# A minibinder against an Mrr-like domain

The surface covered by the binder was a largely hydrophobic patch, formed by the target's early helices and its C-terminal tail and bordered by charged side chains. The target was an Mrr-like domain-containing protein from Bacteroidota, and the minibinder had 77 residues.

Target sequence: MTFLDLLRNYRNEAISTRDQGDRFERLMQAYLLTEPIYQREIKTVWLWNEFPGRDSIAGQDTGIDLVAQTKTGDYWAVQCKFYGEKSSISKSEVDTFLSTSGRAFEIDGKQHRFNRRLWISTTNKWTSTAEATLSGQDPAVNRIKSVSKIMKI

Starting binder: RLEELRSALRELRAKITSPDAAAAIDRKFAELPTEEFFYEEDGDLYLNIFAFPDGPTKEDYEAIFDLNLRLRRRFNQ

The predicted pose of the binder on its target:
Amino acid sequence: MTFLDLLRNYRNEAISTRDQGDRFERLMQAYLLTEPIYQREIKTVWLWNEFPGRDSIAGQDTGIDLVAQTKTGDYWAVQCKFYGEKSSISKSEVDTFLSTSGRAFEIDGKQHRFNRRLWISTTNKWTSTAEATLSGQDPAVNRIKSVSKIMKI
Amino acid sequence: RLEELRSALRELRAKITSPDAAAAIDRKFAELPTEEFFYEEDGDLYLNIFAFPDGPTKEDYEAIFDLNLRLRRRFNQ
Repeated sequence: MTFLDLLRNYRNEAISTRDQGDRFERLMQAYLLTEPIYQREIKTVWLWNEFPGRDSIAGQDTGIDLVAQTKTGDYWAVQCKFYGEKSSISKSEVDTFLSTSGRAFEIDGKQHRFNRRLWISTTNKWTSTAEATLSGQDPAVNRIKSVSKIMKI
Repeated sequence: RLEELRSALRELRAKITSPDAAAAIDRKFAELPTEEFFYEEDGDLYLNIFAFPDGPTKEDYEAIFDLNLRLRRRFNQ
């Protein structure tokens, strides 16, 4: 059984594409809280709908799936995408994430900004325009390009 | 190696204290043989996180990832 076979089985067992994405978001939430390179820095991780700063960033499709707070009080914006076997990450998806994650937000009367941006996906396929859009961004968008490395023993 | 994987799954189960999560994991352990909780590709071993029940809490997923980290240390000598 290969990793691609597991993804195919996961898609077949899901009720809908939305269900696949919701499960993937919860899975990545746990990953960020347990993986040593992230666990050292991260205090907490919210799903977007649980993020206390979300009301300051109005909109229905924010492109942010998770928000991490570090132990030093910084915030990371995270997009988690469960893509189909042949899907590529498009410029449009990147633009939405950059637009939303570049905005200030408020928690308890204090204004904050995202200090780091992460993109976690099941595909390494990016359109050339999506790649170009990521170049030179501040804060940079760090990519976790292979979900299989997350599950490696 | 299979006995080590069985031992690891028993260790995971012992850490689950929520009655609902424990029941869900016990059902999966009864339904699937040990090897279905893992897969191997290109000589590397992987945890099949998708064989576990869909966990309603982050703590359930954290326990599963903690298992993965302990196995990583055990097998990456």

Every structure and outcome here came from computation, not measurement. Each design was built on and compared with the template, the best binder so far, which changed only where stated. Replacements always refer to the binder.

## 1. P53L+L69V

Binder loop residue Pro53 had no steady contact, while Leu69, in helix 3, rested on target Thr34 and Pro36. P53L+L69V yielded a binder predicted to grip less firmly than the template. No reliable pose emerged, so the cause remained open.

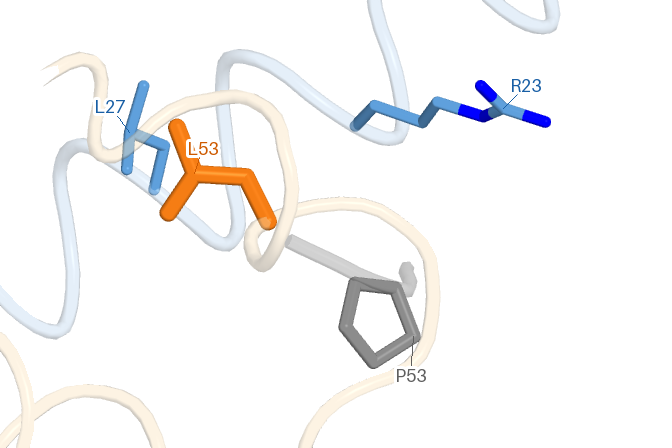
P53L, overlaid on the template's pose near target Arg23 and Leu27, with the old side chain gray, the new one orange and target residues blue. The close-ups each come from a single predicted structure, whose polar contacts are dashed; some don't hold up in repeat predictions, and the text doesn't count them.

## 2. E41D+F50L

Binder Glu41, in strand 1, touched target Thr2 and hydrogen-bonded to the Phe3 backbone; loop residue Phe50 lay against target Leu7 and Tyr10. E41D+F50L gave a looser binder in the prediction. Its placement was uncertain, but both smaller side chains may have fallen short of their partners.

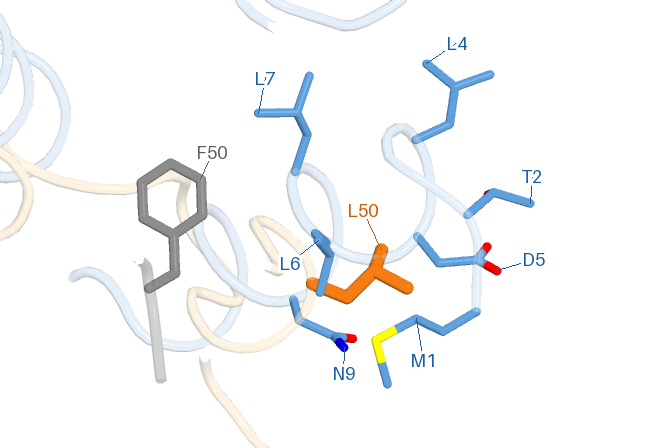
F50L, overlaid on the template's pose near target Leu6 and Leu7.

## 3. E41K+Y61V

Binder Glu41 accepted the hydrogen bond from target Phe3, and Tyr61, in helix 3, covered target Arg26 and Leu27. The E41K+Y61V design was predicted to bind more loosely. No dependable complex was obtained. Lysine cannot accept that bond and valine covers little surface, so either might have been responsible.

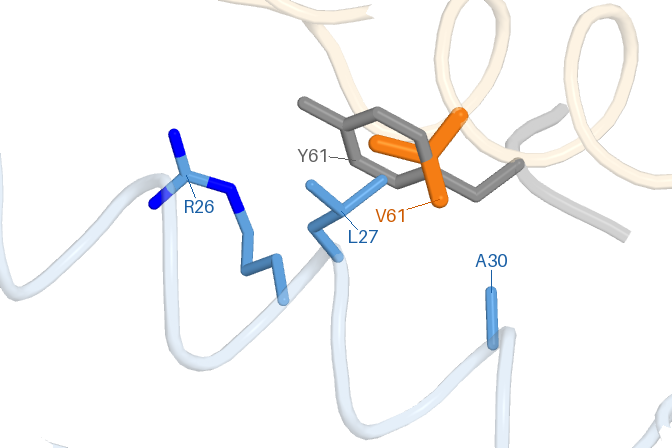
Y61V, overlaid on the template's pose beside target Arg26, Leu27 and Ala30.

## 4. L47W+D54Q

Binder Leu47, in strand 2, paired backbone to backbone with target Met151, and loop residue Asp54 formed a salt bridge with target Arg23. With L47W+D54Q in place, computed binding was weaker. The pose was unresolved; the lost charge or tryptophan's bulk could have contributed.

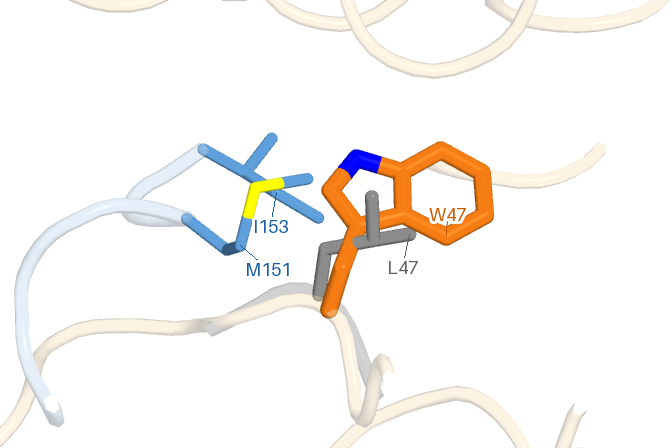
L47W beside target Met151 and Ile153.

## 5. E41S+G55S+R72A

Binder Glu41 met the target's N-terminus, and loop residue Gly55 had no lasting partner. Arg72, in helix 3, engaged target Glu35, Ile153 and the Lys152 backbone. E41S+G55S+R72A was expected to weaken binding. No trustworthy pose resulted, although alanine necessarily forfeited the salt bridge to Glu35.

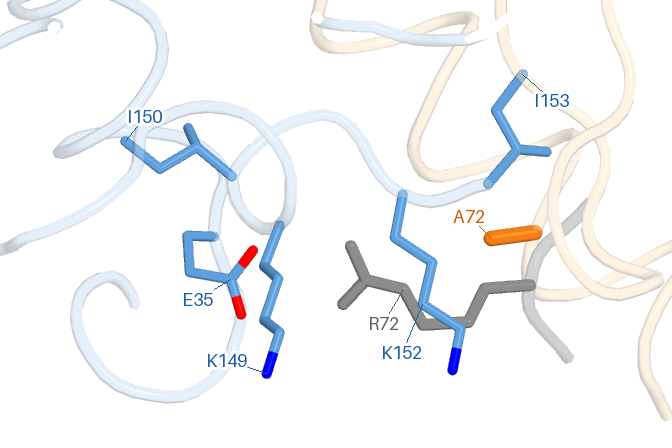
R72A near target Glu35, Lys152 and Ile153.

## 6. E62R+L69F

In binder helix 3, Glu62 lay on target Ala30 and Thr34, and Leu69 on Thr34 and Pro36. E62R+L69F produced a binder with a less firm predicted grip. The model could not place it reliably. Larger side chains may have crowded this closely fitted helix.

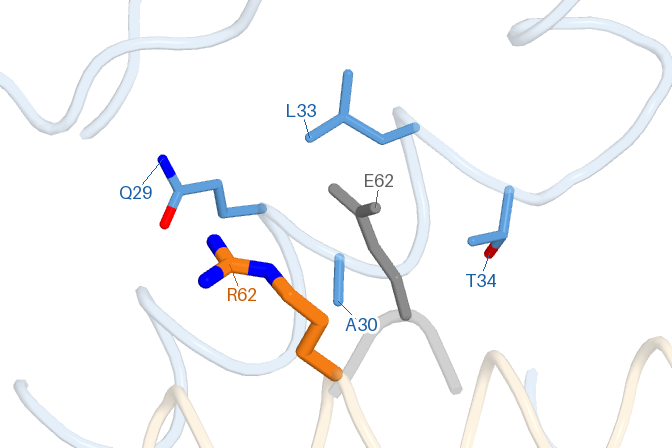
E62R, overlaid on the template's pose near target Ala30, Leu33 and Thr34.

## 7. F65N+N68W

Binder Phe65, in helix 3, sat among target Leu27, Ala30, Tyr31, Thr34 and Ile150; nearby Asn68 hydrogen-bonded to the target's Lys152 backbone. F65N+N68W made a looser binder, as modelled. The complex was ill defined. Burying a polar amide may have been costly, as may losing the hydrogen bond.

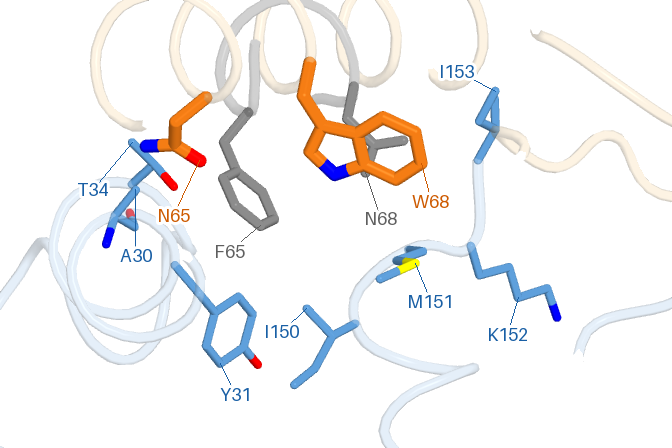
F65N and N68W, overlaid on the template's pose near target Tyr31, Ile150 and Lys152.

## 8. E36R+N76S

Among the binder's loop residues, Glu36 had no regular contact and Asn76 only grazed target Ile153. The E36R+N76S design was computed to bind more loosely. It had no convincing pose, and such sparse original contacts offered no explanation.

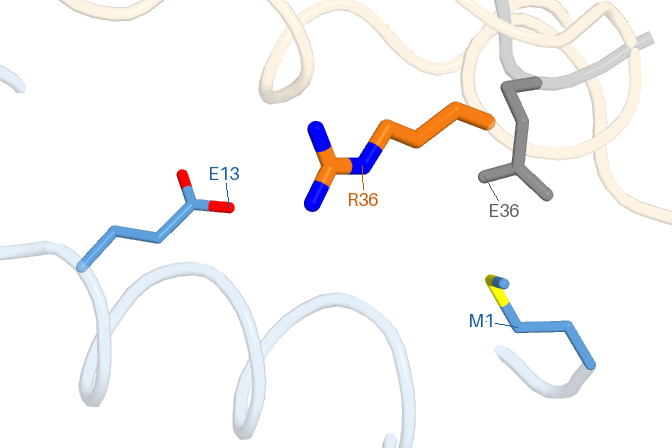
E36R near target Met1 and Glu13.

## 9. F38V+Y39I+E41W

Along binder strand 1, Phe38 touched target Ile153, Tyr39 touched Phe3 and Leu6, and Glu41 bonded to the Phe3 backbone. With F38V+Y39I+E41W in place, predicted binding was far weaker. No pose could be trusted. Removing aromatic rings and a hydrogen-bond acceptor together probably undermined the strand's fit.

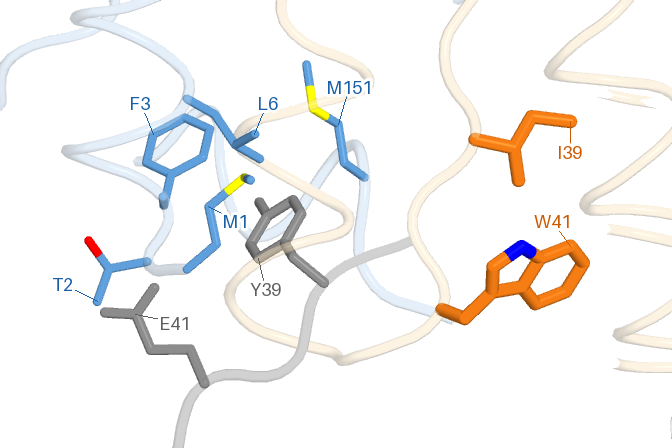
Y39I and E41W, overlaid on the template's pose near target Thr2, Phe3 and Leu6.

## 10. D66N+L69V+R72K

In binder helix 3, Asp66 brushed target Thr34, Leu69 met Thr34 and Pro36, and Arg72 linked Glu35 with the target's tail. D66N+L69V+R72K was expected to weaken binding. The arrangement was uncertain. Lysine kept the charge but perhaps could not match arginine's spread of hydrogen bonds.

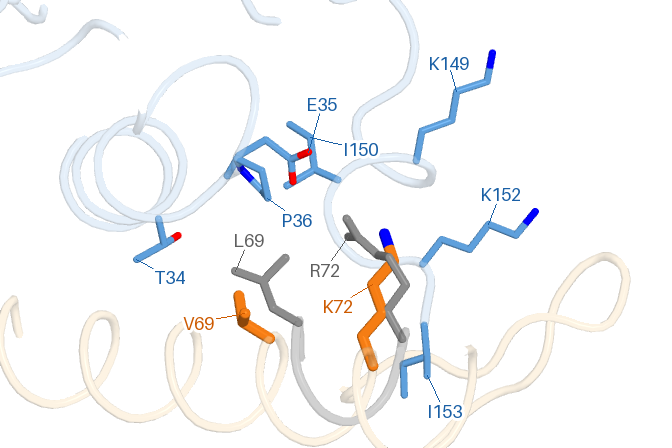
R72K and L69V, overlaid on the template's pose near target Glu35, Pro36 and Lys152.

## 11. Y39W+L71I+F75A

Binder Tyr39 contacted target Phe3 and Leu6, while Leu71 and Phe75, in helix 3, flanked target Ile153. Y39W+L71I+F75A yielded a binder modelled to hold the target less firmly. No clear pose appeared. A poorly fitting tryptophan or reduced cover for Ile153 were both plausible causes.

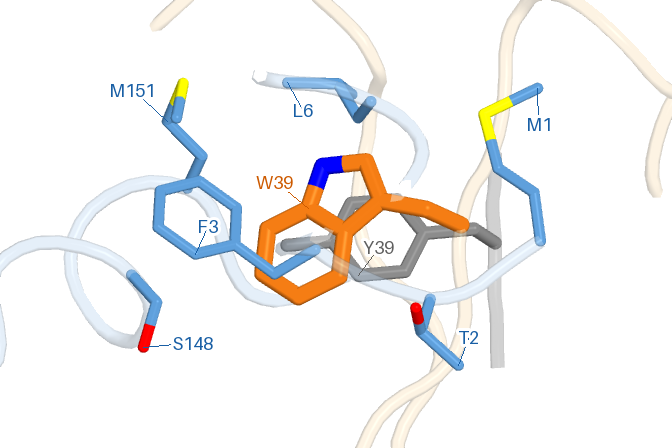
Y39W near target Phe3, Leu6 and Met151.

## 12. E62I+F65M

Binder Glu62 rested on target Ala30 and Thr34, next to Phe65 in its hydrophobic pocket. E62I+F65M gave a tighter predicted binder, which became the template. Ile62 kept the same partners, and Met65 retained target Leu27, Ala30, Tyr31 and Thr34 while exchanging Ile150 for Met151. An uncharged side chain probably suited Ala30, and flexible methionine may have settled more easily, but their effects were not separated.

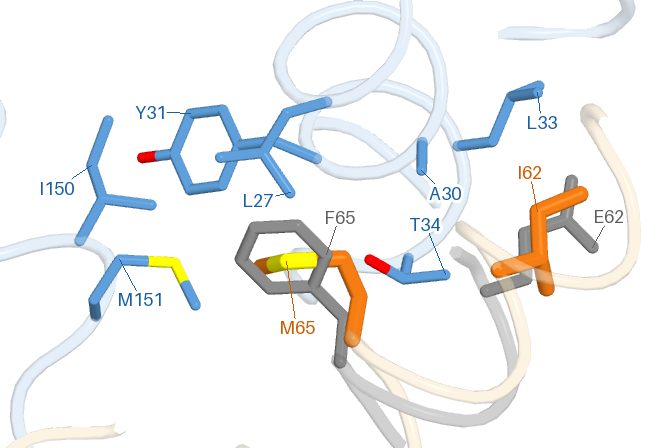
F65M and E62I against target Leu27, Ala30, Tyr31, Thr34 and Met151.

## 13. N48M+L71M

Binder loop residue Asn48 touched target Leu6, and Leu71 touched target Ile153. The N48M+L71M design was predicted to bind far more loosely. It lacked a credible pose. Methionine suits hydrophobic partners, so these contacts did not explain the drop.

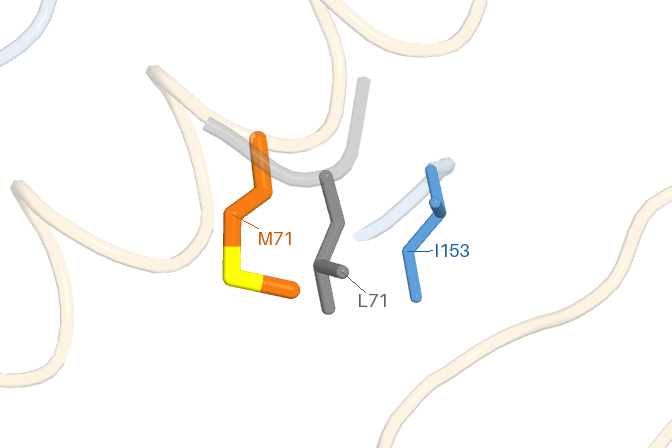
L71M, overlaid on the template's pose beside target Ile153.

## 14. P53L+L67M

Binder Pro53 now skimmed target Arg23; Leu67, in helix 3, had no persistent contact. With P53L+L67M in place, computed binding was stronger, and both were carried forward.

Leu53 lay against target Tyr10 and Arg23, and its backbone hydrogen-bonded to Arg23. Binder Asp54 lost its packing against Arg23 but kept the salt bridge and escaped the like charge of target Asp19. Met67 made no steady contact, so the loop seemed the likelier source of the gain. P53L had fared differently in design 1, suggesting that context mattered.

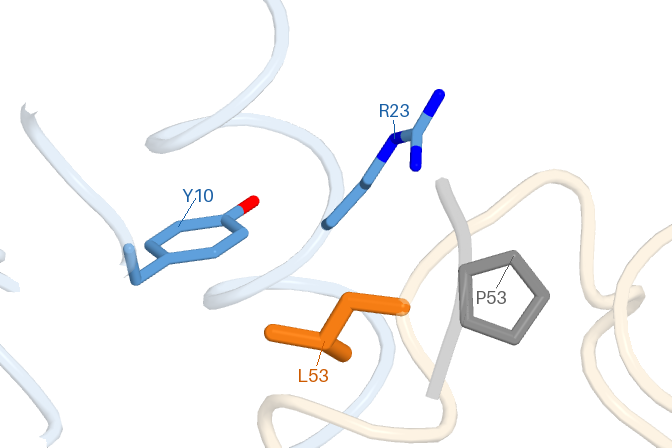
P53L beside target Tyr10 and Arg23, with the old binder overlaid on the new pose.

## 15. F50I+L53Y+D54W

Binder Phe50 contacted target Phe3, Leu6, Leu7, Tyr10 and Phe82. Leu53 met target Tyr10 and Arg23, and Asp54 paired with Arg23. F50I+L53Y+D54W was expected to weaken binding.

Ile50 reached only target Leu6, Asn9 and Tyr10. Tyr53 kept its partners and hydrogen-bonded to Arg23, but Trp54 scarcely met that arginine, and binder Glu41 lost its bond to target Phe3. Shallower packing and the missing salt bridge probably both counted.

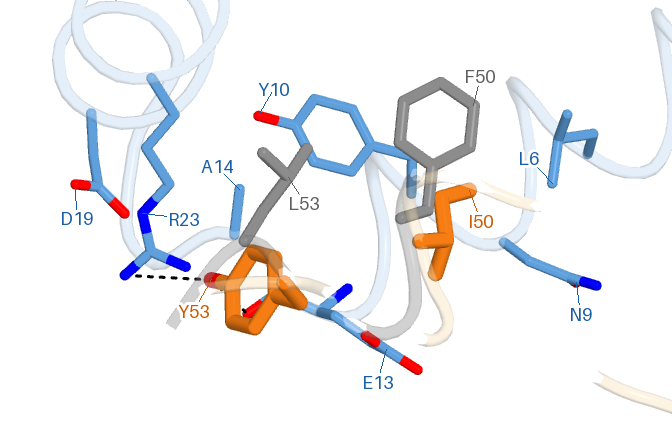
F50I and L53Y near target Leu6, Asn9, Tyr10 and Arg23.

## 16. D20E+L32F+D66E

Binder Asp20, in helix 2, and loop residue Leu32 had no steady contacts, while Asp66 grazed target Thr34. D20E+L32F+D66E yielded a binder predicted to grip more firmly, and it became the template.

The pose shifted. Phe32 settled on target Thr2, Phe3 and Leu6, Glu66 reached Thr34, and Glu20 stayed clear of the interface. Binder Glu36 and Phe37 gained target Phe3, and Lys28 gained Leu6, while Tyr39 left both and Phe38 left Ile153. The added aromatic cover plausibly helped, though no replacement was tested alone.

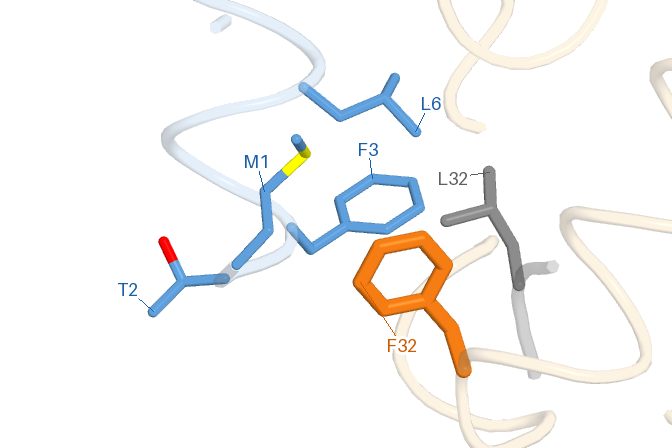
L32F against target Thr2, Phe3 and Leu6.

## 17. A8R+I49P+L69V

Binder Ala8, in helix 1, had no regular contact; loop residue Ile49 touched target Leu27, and Leu69 touched Pro36. A8R+I49P+L69V gave a far looser binder in the prediction.

Arg8 found no partner, Pro49 added target Met151, and Val69 kept Pro36. The pose moved, however: binder Phe32 and Glu36 left target Phe3, and Lys28 left Leu6, while Tyr39 returned to Phe3 and Phe38 to Ile153. This reversal may have caused the loss, but its trigger was unclear.

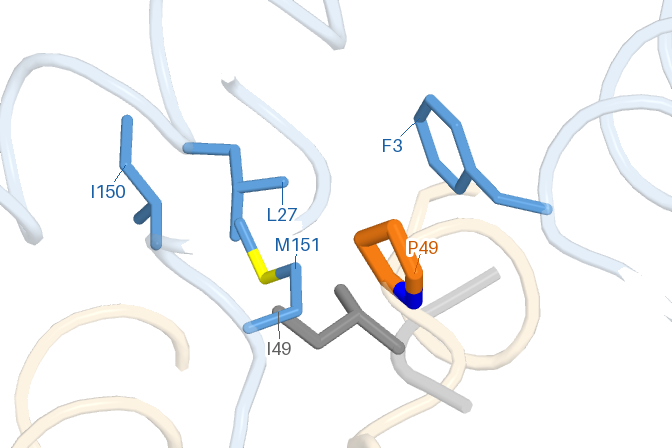
I49P near target Phe3, Leu27 and Met151.

## 18. I49P+L69V+L71V

Binder Ile49 and Leu69 again started on target Leu27 and Pro36, respectively, and Leu71 no longer had a steady contact. The I49P+L69V+L71V design was predicted to bind more tightly and became the template.

Pro49 and Val69 made the same contacts as in design 17, and Val71 made none consistently. Binder Tyr39 gained packing on target Met151 and hydrogen bonds to the Ile150 and Met151 backbone, perhaps outweighing contacts lost by binder Lys28, Glu41 and Asn48. The contrast with design 17 pointed to an indirect effect of Arg8, Val71 or both.

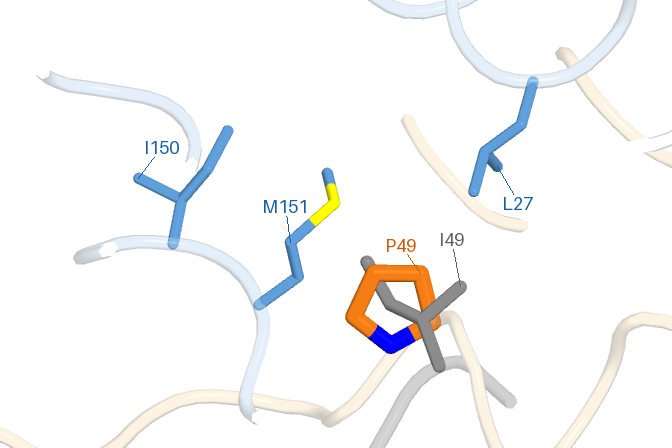
I49P against target Leu27, Ile150 and Met151.

## 19. E36Y+M65R+R72V

Binder Glu36 touched target Phe3, Met65 filled the pocket at Leu27, Ala30, Tyr31 and Thr34, and Arg72 engaged Glu35 and Ile150. With E36Y+M65R+R72V in place, predicted binding was far weaker. No reliable complex emerged. Forcing a charge into the pocket while removing a salt bridge was a likely cause.

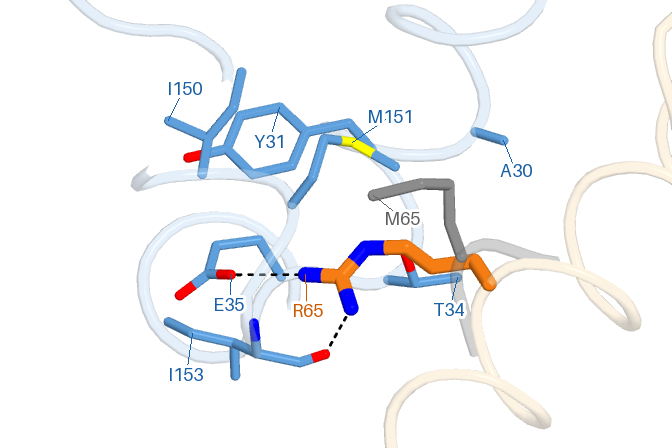
M65R near target Ala30, Tyr31 and Thr34.

## What the predictions favored

Design 18 was the best overall, with a confidently modelled interface and far better predicted binding than the start. It carried D20E+L32F+I49P+P53L+E62I+F65M+D66E+L67M+L69V+L71V.

Final binder: RLEELRSALRELRAKITSPEAAAAIDRKFAEFPTEEFFYEEDGDLYLNPFAFLDGPTKEDYIAIMEMNVRVRRRFNQ

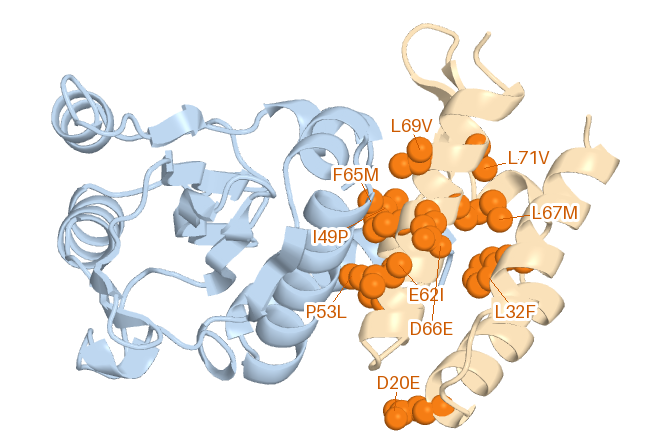
The final complex, with the target pale blue, the binder pale orange and side chains differing from the start as orange spheres.

Because replacements came in groups, preferences at single positions remained inferences. The predictions favored a hydrophobic center: binder Ile62, Met65 and Val69 along target Ala30, Tyr31, Thr34 and Pro36, with Pro49, Leu53 and Tyr61 around target Leu27. Aromatic rings suited binder position 50, among target Tyr10, Phe24 and Phe82, and positions 32 and 37, over target Phe3.

At the rim, the favored binder offered an acid at 54 to target Arg23 and an arginine at 72 to target Glu35. Its Tyr39, Asn48 and Asn68 supplied hydrogen bonds to the backbone of the target's tail. The predictions argued against polar or charged residues at 65, smaller aliphatic residues at 50 or 61, and giving up either salt bridge.